Substitutions in a minibinder against KhpA

The target is the RNA-binding protein KhpA from Bacilli, or possibly one domain of it.

Target sequence: MTDVKELIIAIVQPLVEHPQDVKLTEHETERFMEFDLKVNPADIGRVIGKQGRIAQSIRTIVYSVKAPYAKRVRLNIVDA

Starting minibinder sequence: EEEIEEIFRRIAEIVREVDNPALRRLYRRLYRYYRYARRQGRSEAQLRKIAEAALRIIEEQAEEESR

All structures and all gains or losses in binding are computed predictions, and none has been checked by experiment.

The first mutant of the binder, A53H/R56L, scores far below the starting design. Both positions lie on helix 3. H53 keeps the alanine's contacts with target S57, T60 and I61 and adds a hydrogen bond to the serine, but may be too bulky for this spot. L56 removes a positive charge near target R53 while making little contact itself. On binder helix 2, R29 loses its salt bridge to target E6. The starting design remains the current lead.

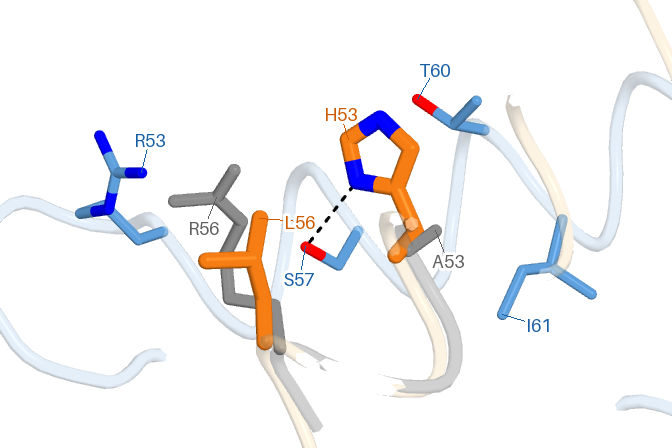
A53H/R56L with target R53, S57, T60 and I61, showing old side chains in gray, new ones in orange and target residues in blue. These views use one predicted model apiece and draw its polar contacts as dashes; the text goes by what most predictions agree on, which may be fewer bonds.

With Q46E/Q61I, also on helix 3, predicted affinity increases. Binder Q61 rests against target L15, whereas isoleucine covers both target P14 and L15, plausibly a better match for this nonpolar patch. Binder position 46 goes from no lasting contact to grazing target S64. Neither substitution is tested alone, and both are carried forward.

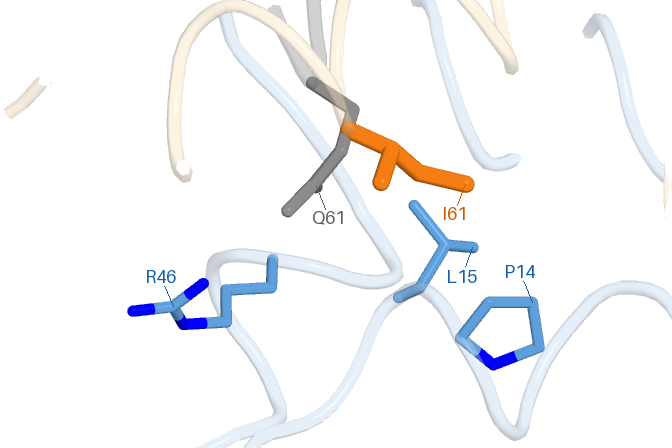
Q61I with target P14, L15 and R46.

I57R/E64I scores far below the current lead. Before the change, binder I57 lies against target I11, S57 and I58, and binder E64, farther along helix 3, forms a salt bridge with target R46. The mutant cannot be placed reliably on the target. Pushing a charge into a largely hydrophobic site and removing an ion pair could both contribute.

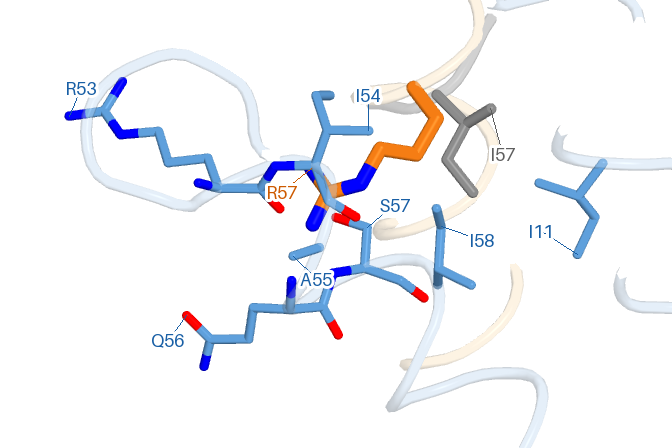
I57R laid onto the earlier design's pose, with target residues including I11, I54, S57 and I58.

Predicted affinity increases with A37F/R42Y. On helix 2, binder A37 has no stable partner, but the larger phenylalanine reaches target T2 and V65. In the following loop, Y42 trades the arginine's hydrogen bond to the target S64 backbone for one to the target K66 backbone, and lies against target V65 and K66. The rings probably bury more surface, although the binder also shifts, which complicates the explanation. Both substitutions join the current lead.

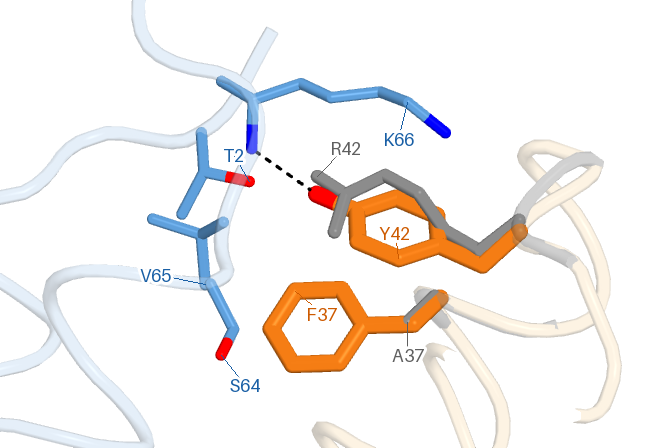
A37F/R42Y with target T2, S64, V65 and K66, the old binder laid onto the new pose.

F37Y/E64D scores below the current lead. Binder Y37 retains the contacts with target T2 and V65 and adds a hydrogen bond to the threonine. Binder D64 forms a salt bridge with target K50, which the glutamate only brushes. However, binder Y36 loses its hydrogen bond to the target M1 backbone, and binder E60 its packing against target R53. The new polar contacts may not repay these losses and the cost of shedding water.

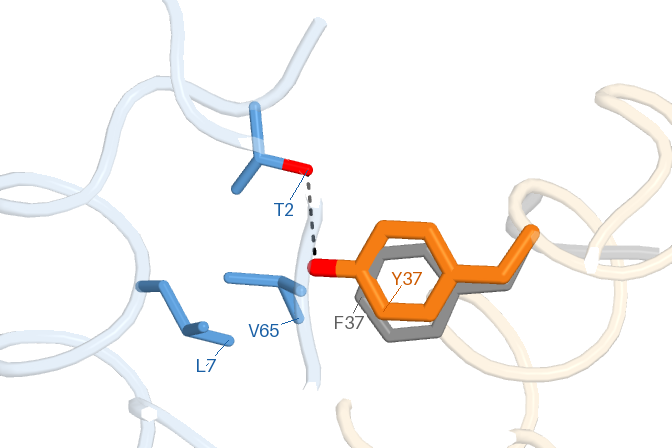
F37Y with target T2, L7 and V65.

I4T/E64M leaves predicted affinity essentially unchanged. Position 4, on binder helix 1, makes no sustained target contact with either side chain. Binder M64 leans on target R46 in place of the glutamate's marginal contact with target K50, and binder E65 gains a salt bridge to target R46. These additions bring no evident benefit, and the mutant is not kept.

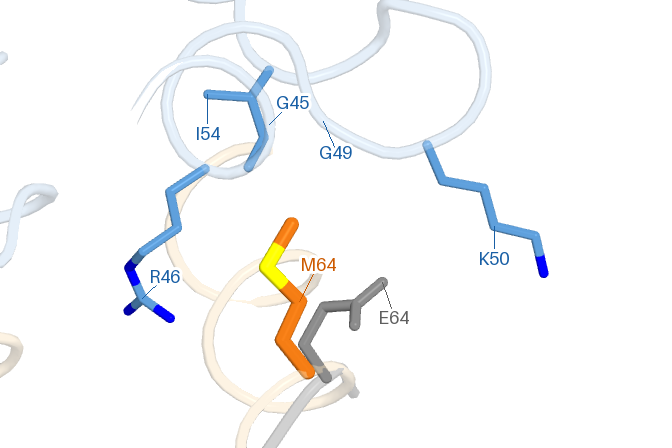
E64M with target G45, R46, G49, K50 and I54.

For Y36Q/E60R, predicted affinity decreases sharply. On helix 2, Q36 hydrogen-bonds to target T2 in place of the tyrosine's bond to the target M1 backbone. On helix 3, R60 still touches target I54 but lacks the glutamate's packing and salt bridge with target R53. Charge reversal beside a basic part of the target is a likely cause, though the loss of the tyrosine may also matter.

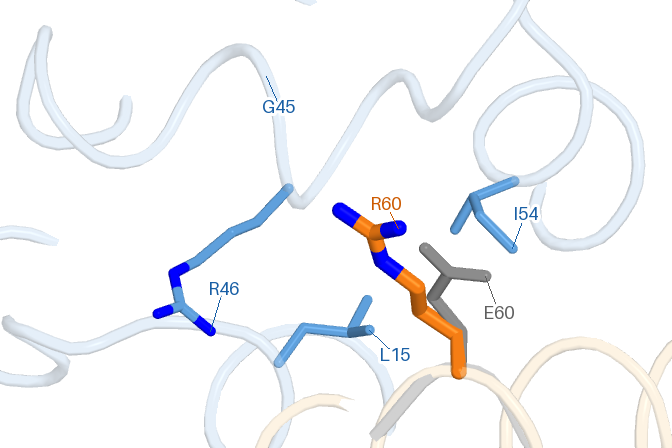
E60R with target L15, G45, R46 and I54, the old binder laid onto the new pose.

R56I/I61F scores about level with the current lead. Binder I56 exchanges the arginine's hydrogen bond to target S57 for packing against target R53 and S57, while binder F61 meets target L15 as the isoleucine does. The exchanges appear to be tolerated or to offset each other, and neither is retained.

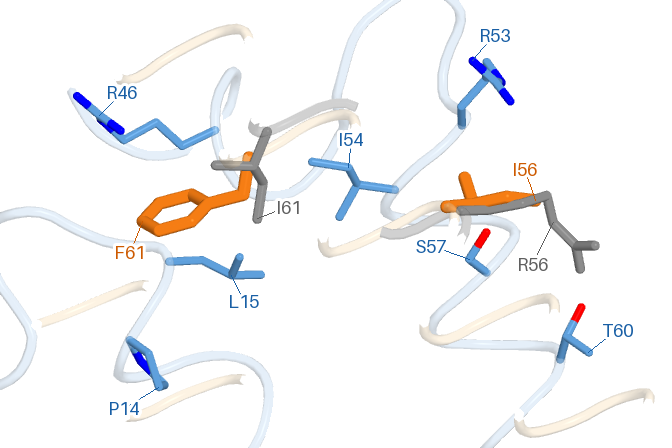
R56I/I61F with target residues including P14, L15, R53 and S57.

The helix 2 mutant R29V/Q40E shows no clear change in predicted affinity. Valine keeps the contact with target A10 but gives up the arginine's hydrogen bond to that residue's backbone and its reach to target P14. Binder E40 just reaches target M1, where the glutamine has no regular contact. The long side chain of binder R29 thus seems dispensable here, but the current lead stands.

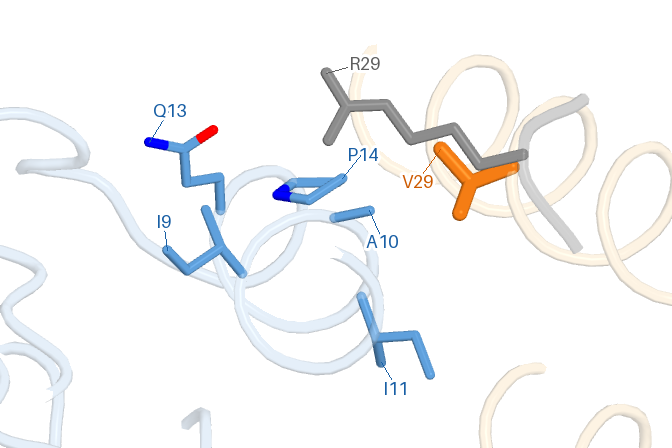
R29V with target I9, A10, I11, Q13 and P14.

F8L/R56I decreases predicted affinity. Binder I56 again replaces a hydrogen bond to target S57 with packing against target R53 and S57, and position 8 on helix 1 stays out of the interface. Because R56I is tolerated alongside I61F, suspicion falls on F8L, whose smaller side chain might support the binder's helices less well. Binder I50 does lose contact with target I61, but a cost of R56I could also have been masked in the earlier pair.

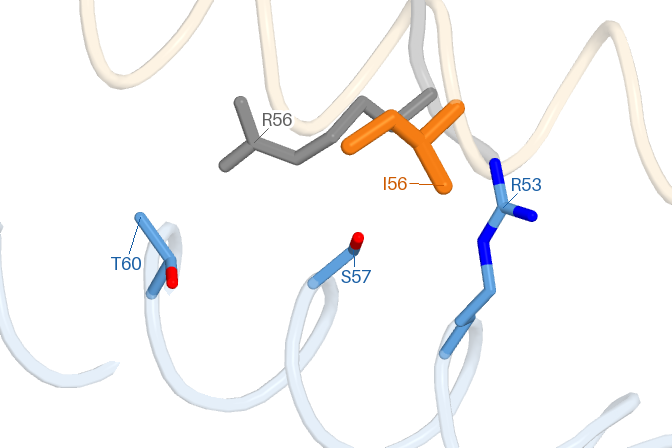
R56I with target R53, S57 and T60.

E46Y/I50L, near the start of helix 3, scores far below the current lead. In the lead, binder E46 forms a salt bridge with target K66. Tyrosine forfeits it, instead lying against target S64 and hydrogen-bonding to the target I61 backbone. Binder L50 keeps the isoleucine's contact with target I61 but not with target S64. Both charge pairing and side-chain shape may count here.

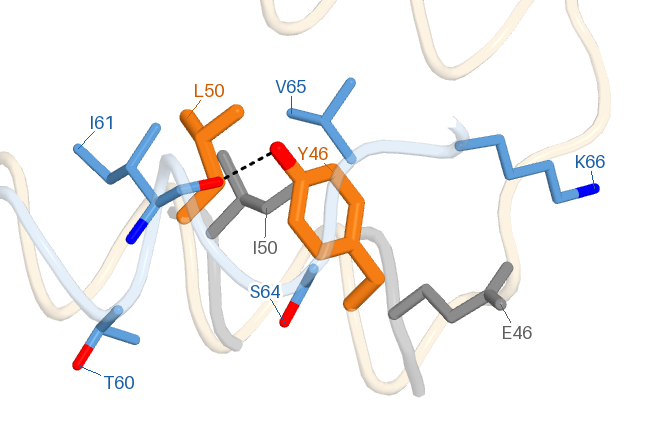
E46Y/I50L with target T60, I61, S64, V65 and K66.

Predicted affinity holds roughly steady with A22V/K49V, which is not adopted. On binder helix 2, A22 only skims target P14, and valine does little more with target P14 and L15. On helix 3, the lysine's packing against target T60 dwindles to light contact with target T60 and S64. Both positions appear peripheral.

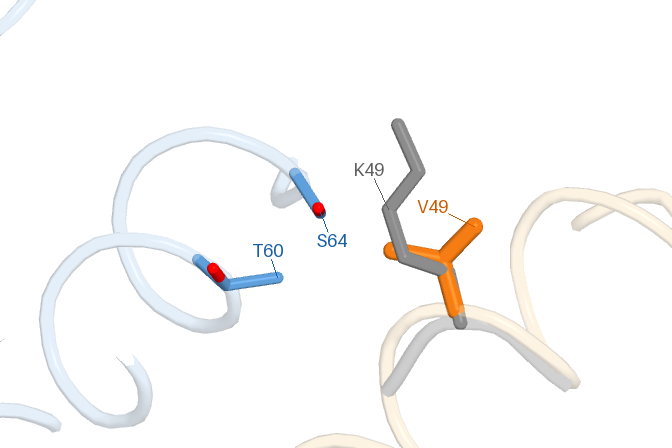
K49V with target T60 and S64.

R29L/I57Y produces a large decrease in predicted affinity. Binder L29 loses the hydrogen bond to the target A10 backbone and makes only faint contact. Binder Y57 extends beyond target S57 and I58 to target I11, L15 and I54, and hydrogen-bonds to the target I11 backbone. Meanwhile, binder R25, L30 and I50 lose contact with target P14, I11 and I61, respectively. Since valine is tolerated at position 29, a reasonable inference is that the tyrosine disrupts the surrounding fit.

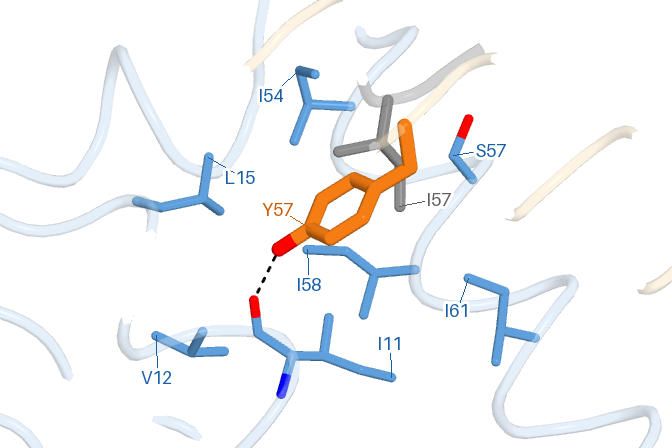
I57Y with target residues including I11, L15, I54, S57 and I58.

L26K/I61L scores far below the current lead, and its binding geometry is too uncertain to interpret. In the lead, L26 on helix 2 covers target I11 and P14, and binder I61 touches target L15. Leucine preserves the nonpolar character of position 61, so a charged lysine on this hydrophobic surface is the likelier cause.

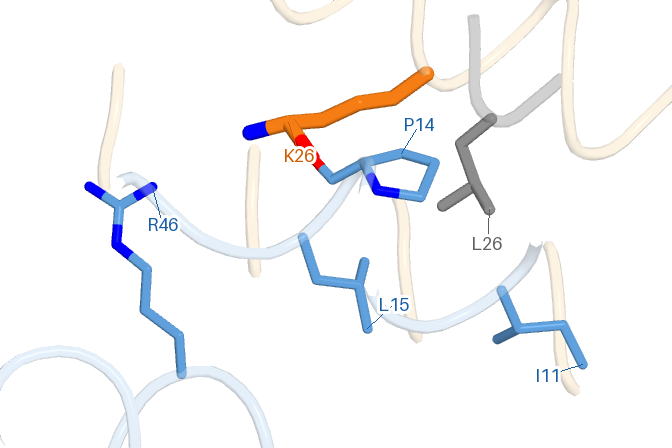
L26K with target I11, P14, L15 and R46.

With R29Y/E60N, predicted affinity decreases greatly. Binder Y29 lies against target L7 and A10, without the arginine's backbone hydrogen bond or its contact with target P14. Binder N60 retains target I54 but loses the salt bridge to target R53, and the whole binder shifts. Together with Y36Q/E60R, this suggests that the negative charge at position 60 matters, although neither mutant isolates it.

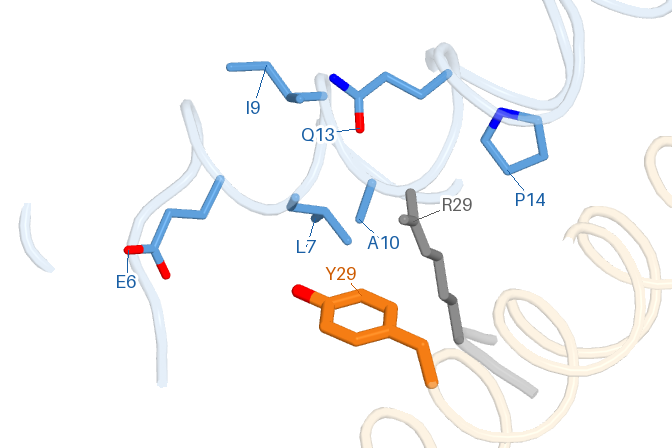
R29Y with target residues including E6, L7, A10 and P14.

R29E/A53L scores far below the current lead, and no dependable model of the complex emerges. In the lead, binder A53 fits against target S57, T60 and I61, where leucine, like histidine earlier, may lack room. R29E removes the donor for the hydrogen bond to the target A10 backbone and could also be repelled by target E6.

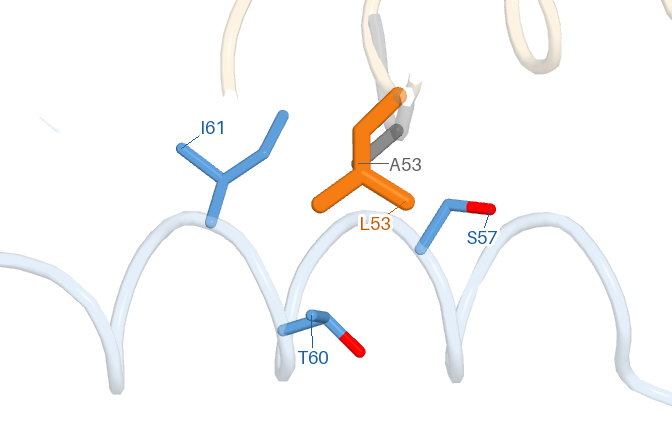
A53L with target S57, T60 and I61.

Predicted affinity decreases steeply for F37L/Y42H. Binder F37 and Y42 together cover target T2, V65 and K66, whereas their smaller replacements both settle against target S64. The binder moves, and its R25 and L26 lose contact with target P14. This supports the inference that the large aromatic pair anchors the end of helix 2 and the adjoining loop.

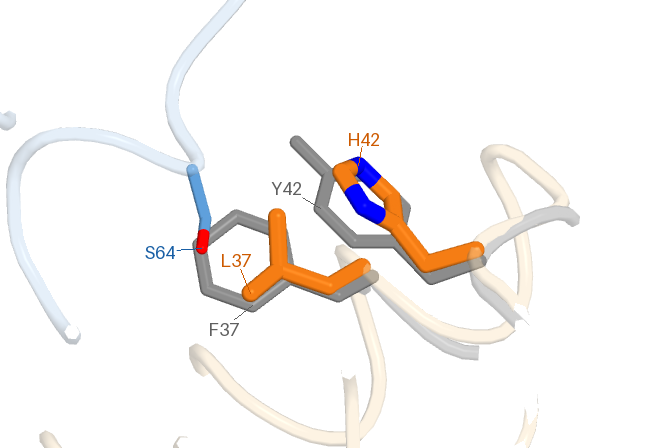
F37L/Y42H with target S64, the old binder laid onto the new pose.

L26F/R56P scores far below the current lead. Binder F26 keeps the contacts with target I11 and P14 and adds target L15, while binder P56 loses the hydrogen bond to target S57 and hardly reaches it. Binder L30 also parts from target I11. Proline lacks a backbone amide hydrogen and may distort helix 3, though crowding by the phenylalanine cannot be excluded.

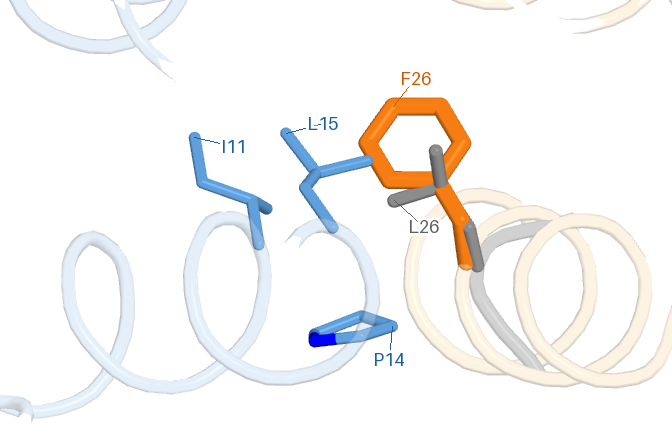
L26F with target I11, P14 and L15.

The best design overall is A37F/R42Y/Q46E/Q61I, which scores above the starting design and has a confidently predicted interface.

Final minibinder sequence: EEEIEEIFRRIAEIVREVDNPALRRLYRRLYRYYRYFRRQGYSEAELRKIAEAALRIIEEIAEEESR

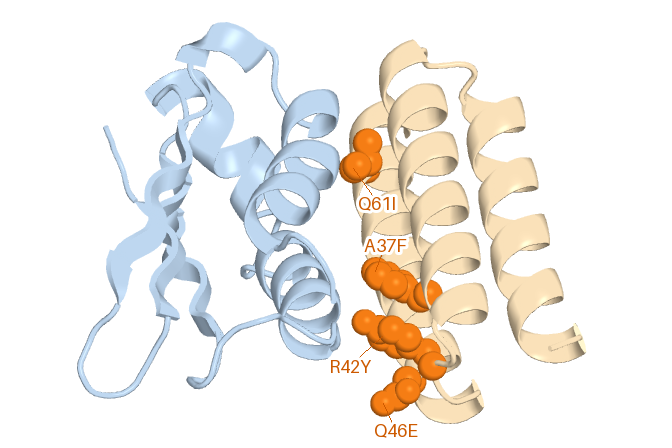
The final complex, with the target in pale blue, the binder in pale orange and side chains that differ from the start as orange spheres.

Against KhpA, the predictions favor a closely fitted nonpolar center, with binder L26 and L30 on target I11, binder I57 on target S57 and I58, binder I50 on target I61 and S64, and a small alanine at binder position 53. Binder position 61 suits a hydrophobic side chain such as isoleucine or phenylalanine against target L15. Large aromatic residues at binder positions 37 and 42 are favored over target T2, V65 and K66, as are glutamates at binder positions 46 and 60, opposite target K66 and R53. Binder positions 22, 40 and 49 appear more permissive.

Because the substitutions come in pairs, these preferences for single positions remain inferences. The predictions disfavor mutants that put positive charge at binder position 26 or 57, add bulk at 53 or 57, remove the acid at 46 or 60, shrink the aromatic pair or place proline within helix 3. They also argue against adding a hydrogen bond at the expense of the packing around it.